Sequence changes in a minibinder against a HigA2-like protein

The target was a HigA2-like helix-turn-helix domain-containing protein from Pseudomonas.

Target sequence: MINAETSSGNVYADLGLADADTMQAKARVVATMLQIIEELRLSFDCTARLAGIPEDELKAILAGQFRSHPLSALERIQKEIQQCTET

Starting binder sequence: GEEAEEAIAELIDMLQIVLLRIINARKRGKPPNSPDFKDAISALIEALKALSGVMDPKLKKRLKDELRFVAELYGRDEDFLKRIDKI

Here is the predicted structure of the unmutated complex.
């Protein structure tokens, strides 16, 4: 029944949500954080210290609790994590 | 109620994250065979199943379709597809 055309790649847009582009941008940032963590096998404790936030806050963001965070705040966290891995 | 709405929102956010990560892995020419993808997809299936009784039927159908798309991109894991269909 399901074919390759059932998703646009933006679940928020597929659901008709008003802020779909902003929410997808936030999700993309969080997905990038998870990719960095996986590729470098970082612990959540180490990642939280790199980003300058509490470990519980990092875990919540990575578990889908990022709606209340401004996009710029999420981008800063990603940048801190990525910047340390480039040195 | 309110707790269910929050859990549904978190499910949508996590679904979007996993979808983006799998799309990115496929663009890089790598099969998404990380244990993290397998565990993440399983968690999404169980969360959707747990919340399906309190979802609008149209929302449930859309999320099943999105999750089925994720499972197909993962590599058409027949166990995932069967579990999704049972929701």
């Amino acid at each position: 029944m399901i074919n390759a055309e059932t998703s646009s790649g933006n679940v928020y847009a597929d659901l008709g949500l008003a802020d779909a582009d902003t929410m997808q941008a936030k999700a993309r940032v969080v997905a990038t954080m998870l990719q960095i963590i996986e590729e470098l096998r970082l612990s959540f404790d180490c990642t939280a210290r790199l980003a300058g936030i509490p470990e519980d806050e990092l875990k919540a963001i990575l578990a889908g609790q990022f709606r209340s965070h401004p996009l710029s705040a999420l981008e800063r966290i990603q940048k801190e994590i990525q910047q340390c891995t480039e040195t | 109620g309110e707790e269910a709405e929050e859990a549904i929102a978190e499910l949508i956010d996590m679904l979007q994250i996993v979808l983006l990560r799998i799309i990115n892995a496929r663009k890089r020419g790598k099969p998404p065979n990380s244990p993290d993808f397998k565990d993440a997809i399983s968690a999404l299936i169980e969360a959707l199943k747990a919340l399906s009784g309190v979802m609008d039927p149209k929302l449930k159908k859309r999320l099943k379709d999105e999750l089925r798309f994720v499972a197909e991109l993962y590599g058409r894991d027949e166990d995932f597809l069967k579990r999704i269909d049972k929701i």

All structures and mutational effects described here were predicted by computation rather than measured.

The first candidate carried E66L. In helix 3 of the binder, E66 hydrogen-bonded to target S7 and lay against V11 and the similarly charged D14. The mutation was predicted to be neutral and was not kept. Leucine touched target D14 and L15, so relief of charge repulsion may have offset the lost hydrogen bond.

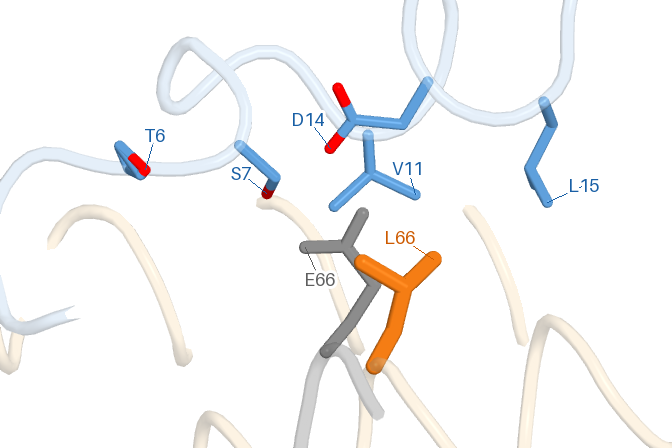
E66L, with the old side chain in gray, the new one in orange, and target S7, V11, D14 and L15 in blue. Throughout, dashed lines are the polar contacts of just the one model drawn; only those that persist from model to model count as bonds in the text.

In E10Y+I17H+L20R+E72R, the replaced E10 had hydrogen-bonded to target Q65, I17 had rested on V30, A31 and F66, L20 had met A27 and R28, and E72 had grazed I2. The modelled interaction became far weaker. No reliable binding arrangement emerged, possibly because two hydrophobic contacts on binder helix 1 had turned polar.

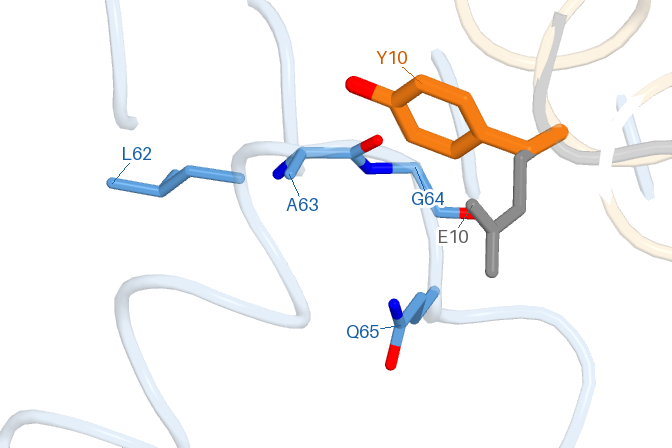
E10Y laid onto the parent's pose, near target A63, G64 and Q65.

D13N altered a helix 1 aspartate that hydrogen-bonded to target Y12, touched G64 and F66, and formed a salt bridge with R67. It was predicted to improve binding, and this candidate became the parent sequence. Asparagine kept the Y12 bond and added one to the target backbone at G64, while binder positions 9 and 13 lost contact with R67. An amide can donate a hydrogen bond where a carboxylate cannot, which probably outweighed the salt bridge.

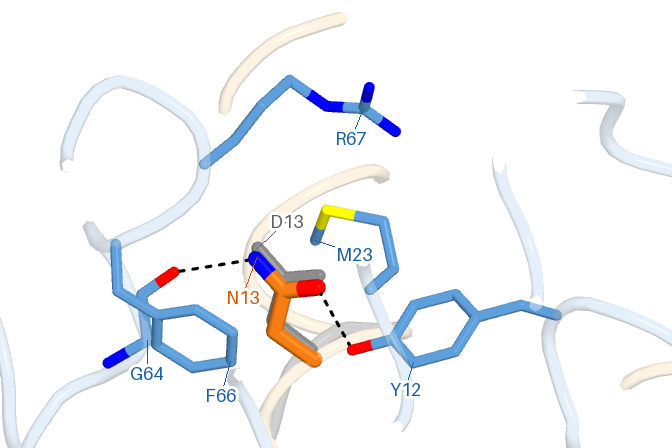
D13N among target Y12, G64, F66 and R67.

Next, E10H+I12W+L20D changed the residues that met target Q65, Y12 and L15, and A27 and R28, respectively. The combination was predicted to be strongly deleterious, and the binder could not be placed with confidence. A bulky tryptophan or a charge in place of leucine could each have disrupted the fit.

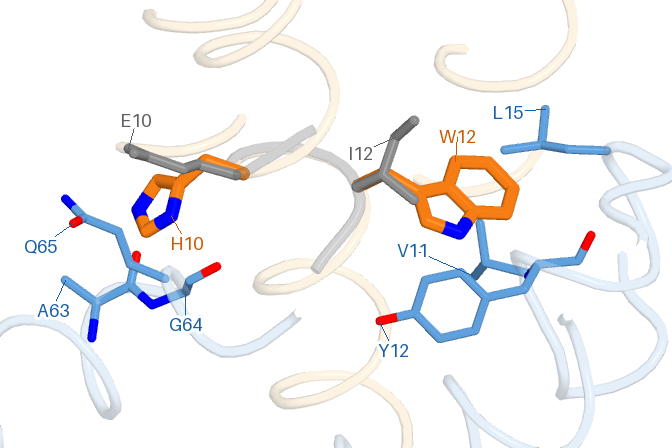
E10H+I12W laid onto the parent's pose, beside target Y12, L15 and Q65.

N13R+Q16M+L59F+R62Y spanned two helices. N13 had bonded to target Y12 and G64, and Q16 to target Q24 and the backbone of G9 and V11; L59 and R62 both touched target L15. Binding was predicted to be severely impaired. The complex was left poorly defined, plausibly through the loss of two hydrogen-bonding amides.

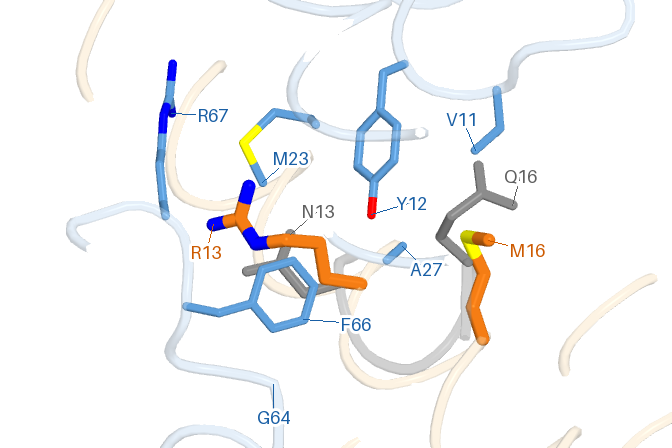
N13R+Q16M with target V11, Y12, A27, G64 and F66.

R62Y was then tried alone. The arginine had hydrogen-bonded to the backbone of target T6 and leaned on D14 and L15. The modelled interaction got weaker. Tyrosine retained those contacts, reached target V11 and bonded to D14, although binder L19 lost target G9 and binder E66 lost its packing against D14. The contacts did not clearly explain the result, but a flexible, positive side chain may better suit the nearby acid.

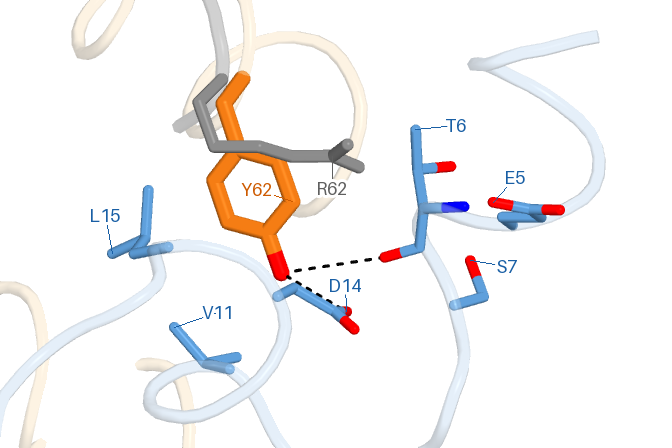
R62Y beside target T6, V11, D14 and L15.

Another candidate combined I17V+L19M+R62K+D65N. I17 had occupied the target patch of A27, V30, A31 and F66, L19 had touched G9, R62 had met T6, D14 and L15, and D65 had skimmed T6. The set was predicted to be beneficial and was carried forward. Valine held the same patch, methionine extended to target V11, and asparagine bonded to the backbone of target A4, while lysine kept only L15. Binder M14 also reached target L62, and Q16 lost its bond to target Q24. Better packing may have helped, but no single mutation could be credited.

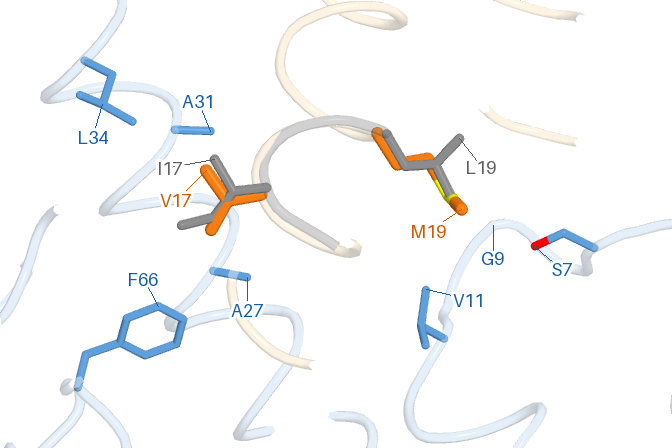
I17V+L19M with target G9, V11, A27, A31 and F66.

In G1S+A9E+D36V, the first two positions had no steady target partner, whereas D36 in helix 2 lay against the negatively charged target E38. The modelled interaction grew stronger, and all three mutations entered the parent sequence. E9 formed a salt bridge with target R67, V36 touched E38, and S1 remained free. The gain was probably electrostatic, from the new attraction, the removed repulsion or both.

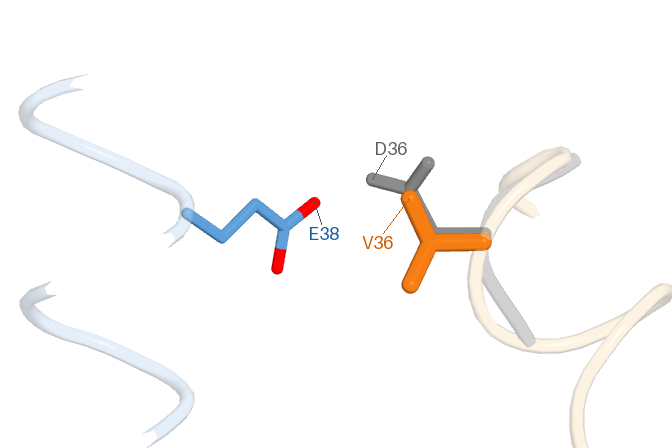
D36V next to target E38.

M14E+M19K+F69L replaced side chains that rested on target A63 and G64, on G9 and V11, and on S7, respectively. This was predicted to impair binding. All three new residues made only glancing contact, suggesting that charged or smaller side chains covered these surfaces less well.

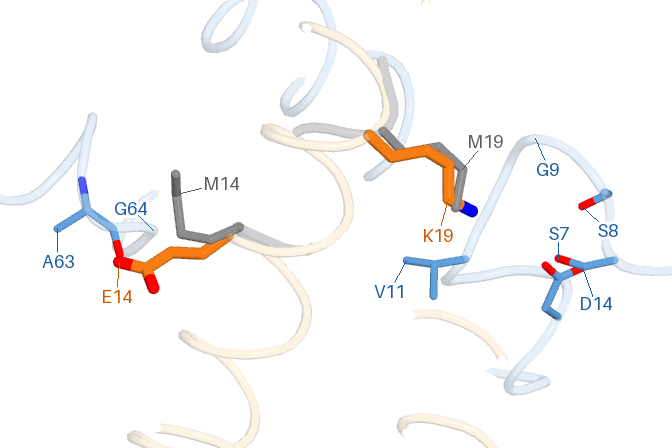
M14E+M19K near target G9, V11, A63 and G64.

N13I+Q16K+E66V changed three hydrogen-bonding residues, whose target partners were Y12 and G64, G9 and V11, and S7. The predicted effect was highly deleterious, with no dependable placement of the binder. Since position 66 had tolerated leucine, the lost amides were the likelier cause.

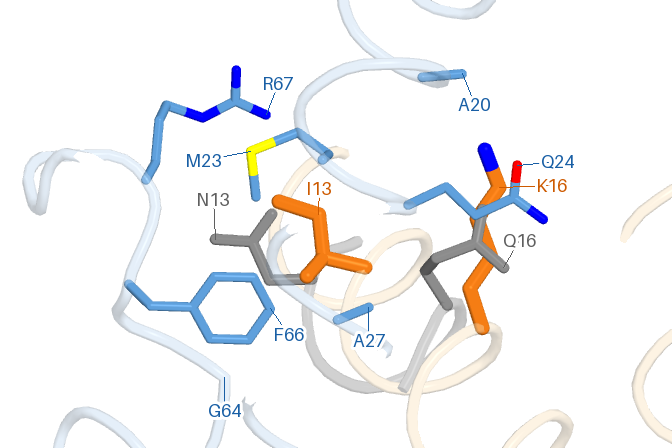
N13I+Q16K with target Q24, A27, G64 and F66.

E9M+I12V+Q16H+L20V ran along helix 1. E9 had paired with target R67, I12 had met Y12 and L15, Q16 had bonded to G9 and V11, and L20 had touched A27 and R28. The modelled interaction weakened greatly. Methionine touched R67 without a salt bridge, and histidine kept only the V11 backbone bond. Binder V12 retained its partners, while V20 traded target A27 for A31. The two lost polar links may have mattered most, although neither was tested alone.

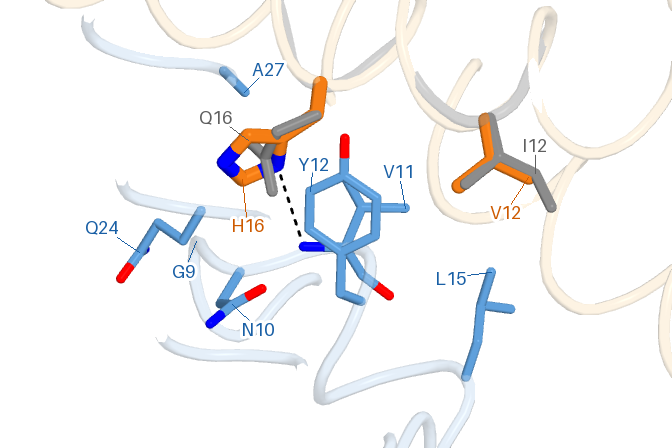
I12V+Q16H among target G9, V11, Y12, L15 and A27.

With E10K+I12H+M19G+L59E, the contacts involved were those of E10 with target Q65, I12 with Y12 and L15, M19 with G9 and V11, and L59 with L15. These mutations were predicted to impair binding severely. The binder shifted, and none of the four new residues held a steady contact. Removing so much hydrophobic surface around target V11, Y12 and L15 probably unseated it.

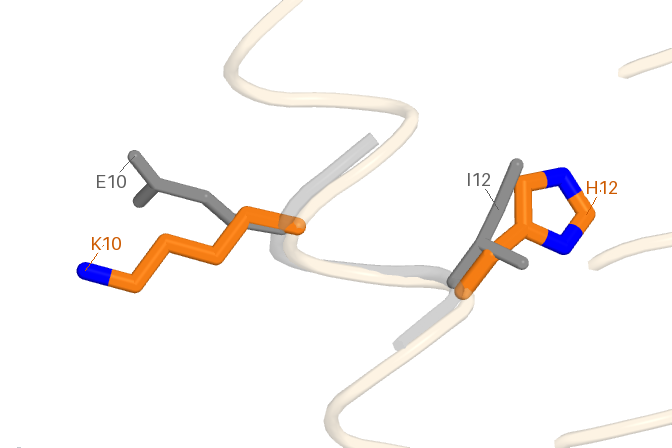
E10K+I12H, with the old binder laid onto the new pose and no target residue close enough to draw.

In E10F+L15M+R68T, binder E10 had bonded to target Q65, while binder L15 and R68 had only brushed target V11 and E5. Predicted binding was essentially unchanged, and the parent sequence stayed. Phenylalanine lay against target G64 and Q65, perhaps replacing the hydrogen bond with packing; the other two residues had no lasting contact.

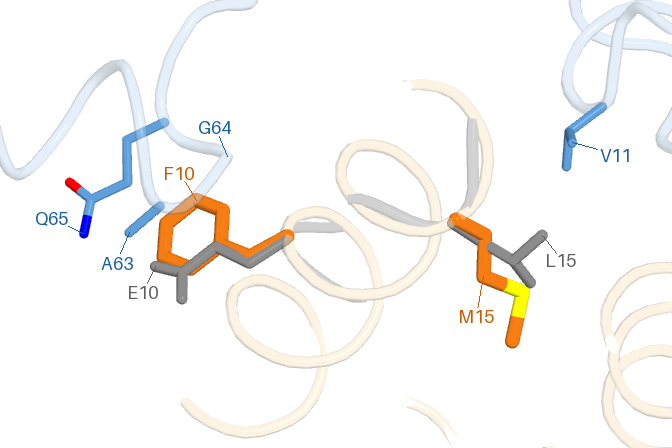
E10F+L15M near target V11, G64 and Q65.

N13P+V17S+M19H altered the binder's link to target Y12 and G64, its contact with the patch around A31 and F66, and its cover over G9 and V11. A much weaker modelled interaction resulted, with no trustworthy arrangement of the chains. Proline may have distorted helix 1 as well as removing the amide, and serine would offer little to a nonpolar patch.

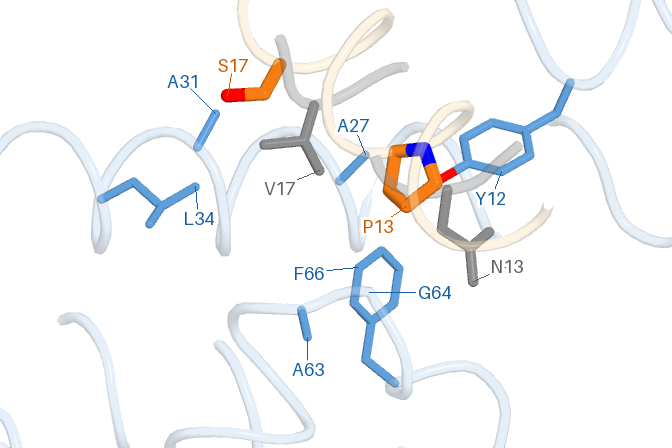
N13P+V17S with target Y12, A31, G64 and F66.

E66N returned to the glutamate that bonded to target S7 beside V11 and D14. It was predicted to be neutral and was not adopted. Asparagine bonded to both S7 and D14, while binder M19 lost target V11 and Q16 gained target N10. As with leucine, removing the charge brought no net gain, suggesting that this repulsion cost little.

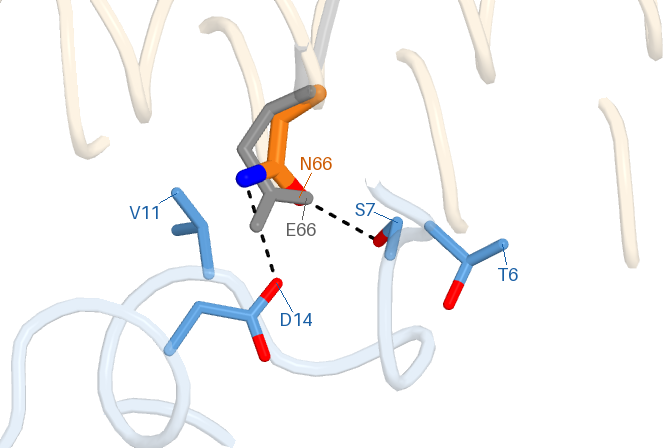
E66N beside target S7, V11 and D14.

E9D+L59M+E66D+F69Y changed the partners of target R67, of L15, of S7, V11 and D14, and of S7, in that order. The modelled interaction remained about as strong, and the parent sequence was retained. The salt bridge, the S7 hydrogen bond and most packing survived, probably because each replacement preserved the character of its side chain.

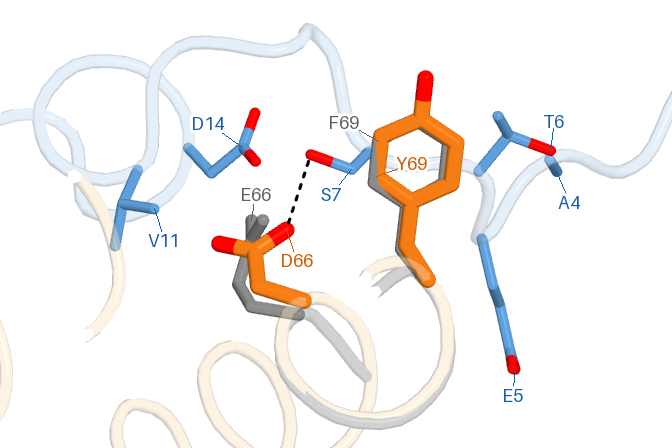
E66D+F69Y near target S7, V11 and D14.

In E9W+L63W+N65Q+E66M, E9 had paired with target R67, L63 had rested on L15, N65 had grazed E5 and T6, and E66 had bonded to S7. The candidate was predicted to be strongly deleterious. W9 spread over target Y12, L17 and R67 without a salt bridge, M66 met target V11 and L15, and Q65 had no stable partner. Binder positions 59 and 63 both lost target L15, so W63 may have been too bulky for that site.

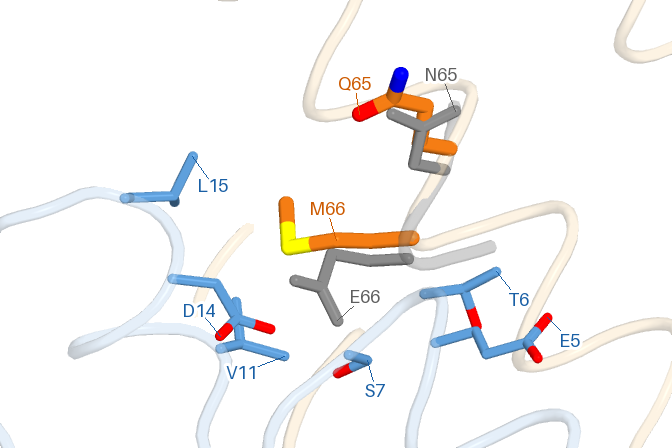
N65Q+E66M with target T6, S7, V11 and L15.

The best design therefore carried G1S+A9E+D13N+I17V+L19M+D36V+R62K+D65N. Its interface was modelled with confidence, and it was predicted to bind far better than the starting sequence.

Final binder sequence: SEEAEEAIEELINMLQVVMLRIINARKRGKPPNSPVFKDAISALIEALKALSGVMDPKLKKKLKNELRFVAELYGRDEDFLKRIDKI

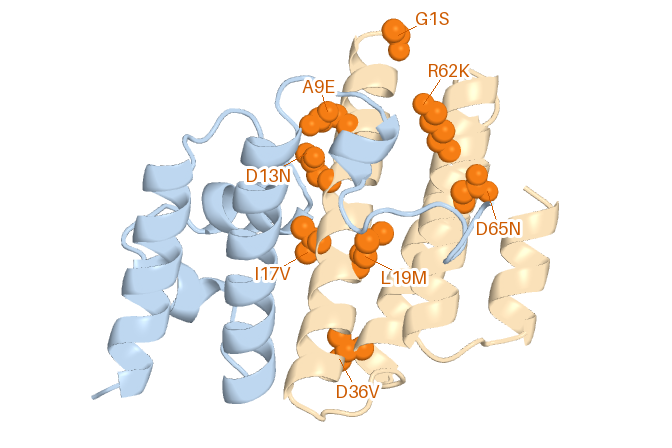
The final complex, with the target in pale blue, the binder in pale orange and side chains that differ from the start as orange spheres.

Overall, the predictions favored an interface carried by helix 1, with amides at binder positions 13 and 16 bonding to target Y12 and the backbone of G64, G9 and V11. Only N13 showed its benefit in isolation. Around these, the predictions favored nonpolar side chains: I12 against target Y12 and L15, M14 against A63 and G64, V17 and L20 on the surface around A27, and M19 against G9 and V11. Helix 3 did best with moderately sized hydrophobic residues at 59 and 63 against target L15, and with arginine or lysine rather than tyrosine at 62.

The favored design also matched charges, pairing binder E9, R21 and R28 with target R67, E38 and E39 and leaving position 36 uncharged, although the two binder arginines were never varied. Positions 10 and 66 accepted quite different side chains. The changes to avoid, judged from candidates with several mutations, were loss of either central amide, polar or charged replacements at the hydrophobic contacts, tryptophan at 12 or 63, and proline within helix 1.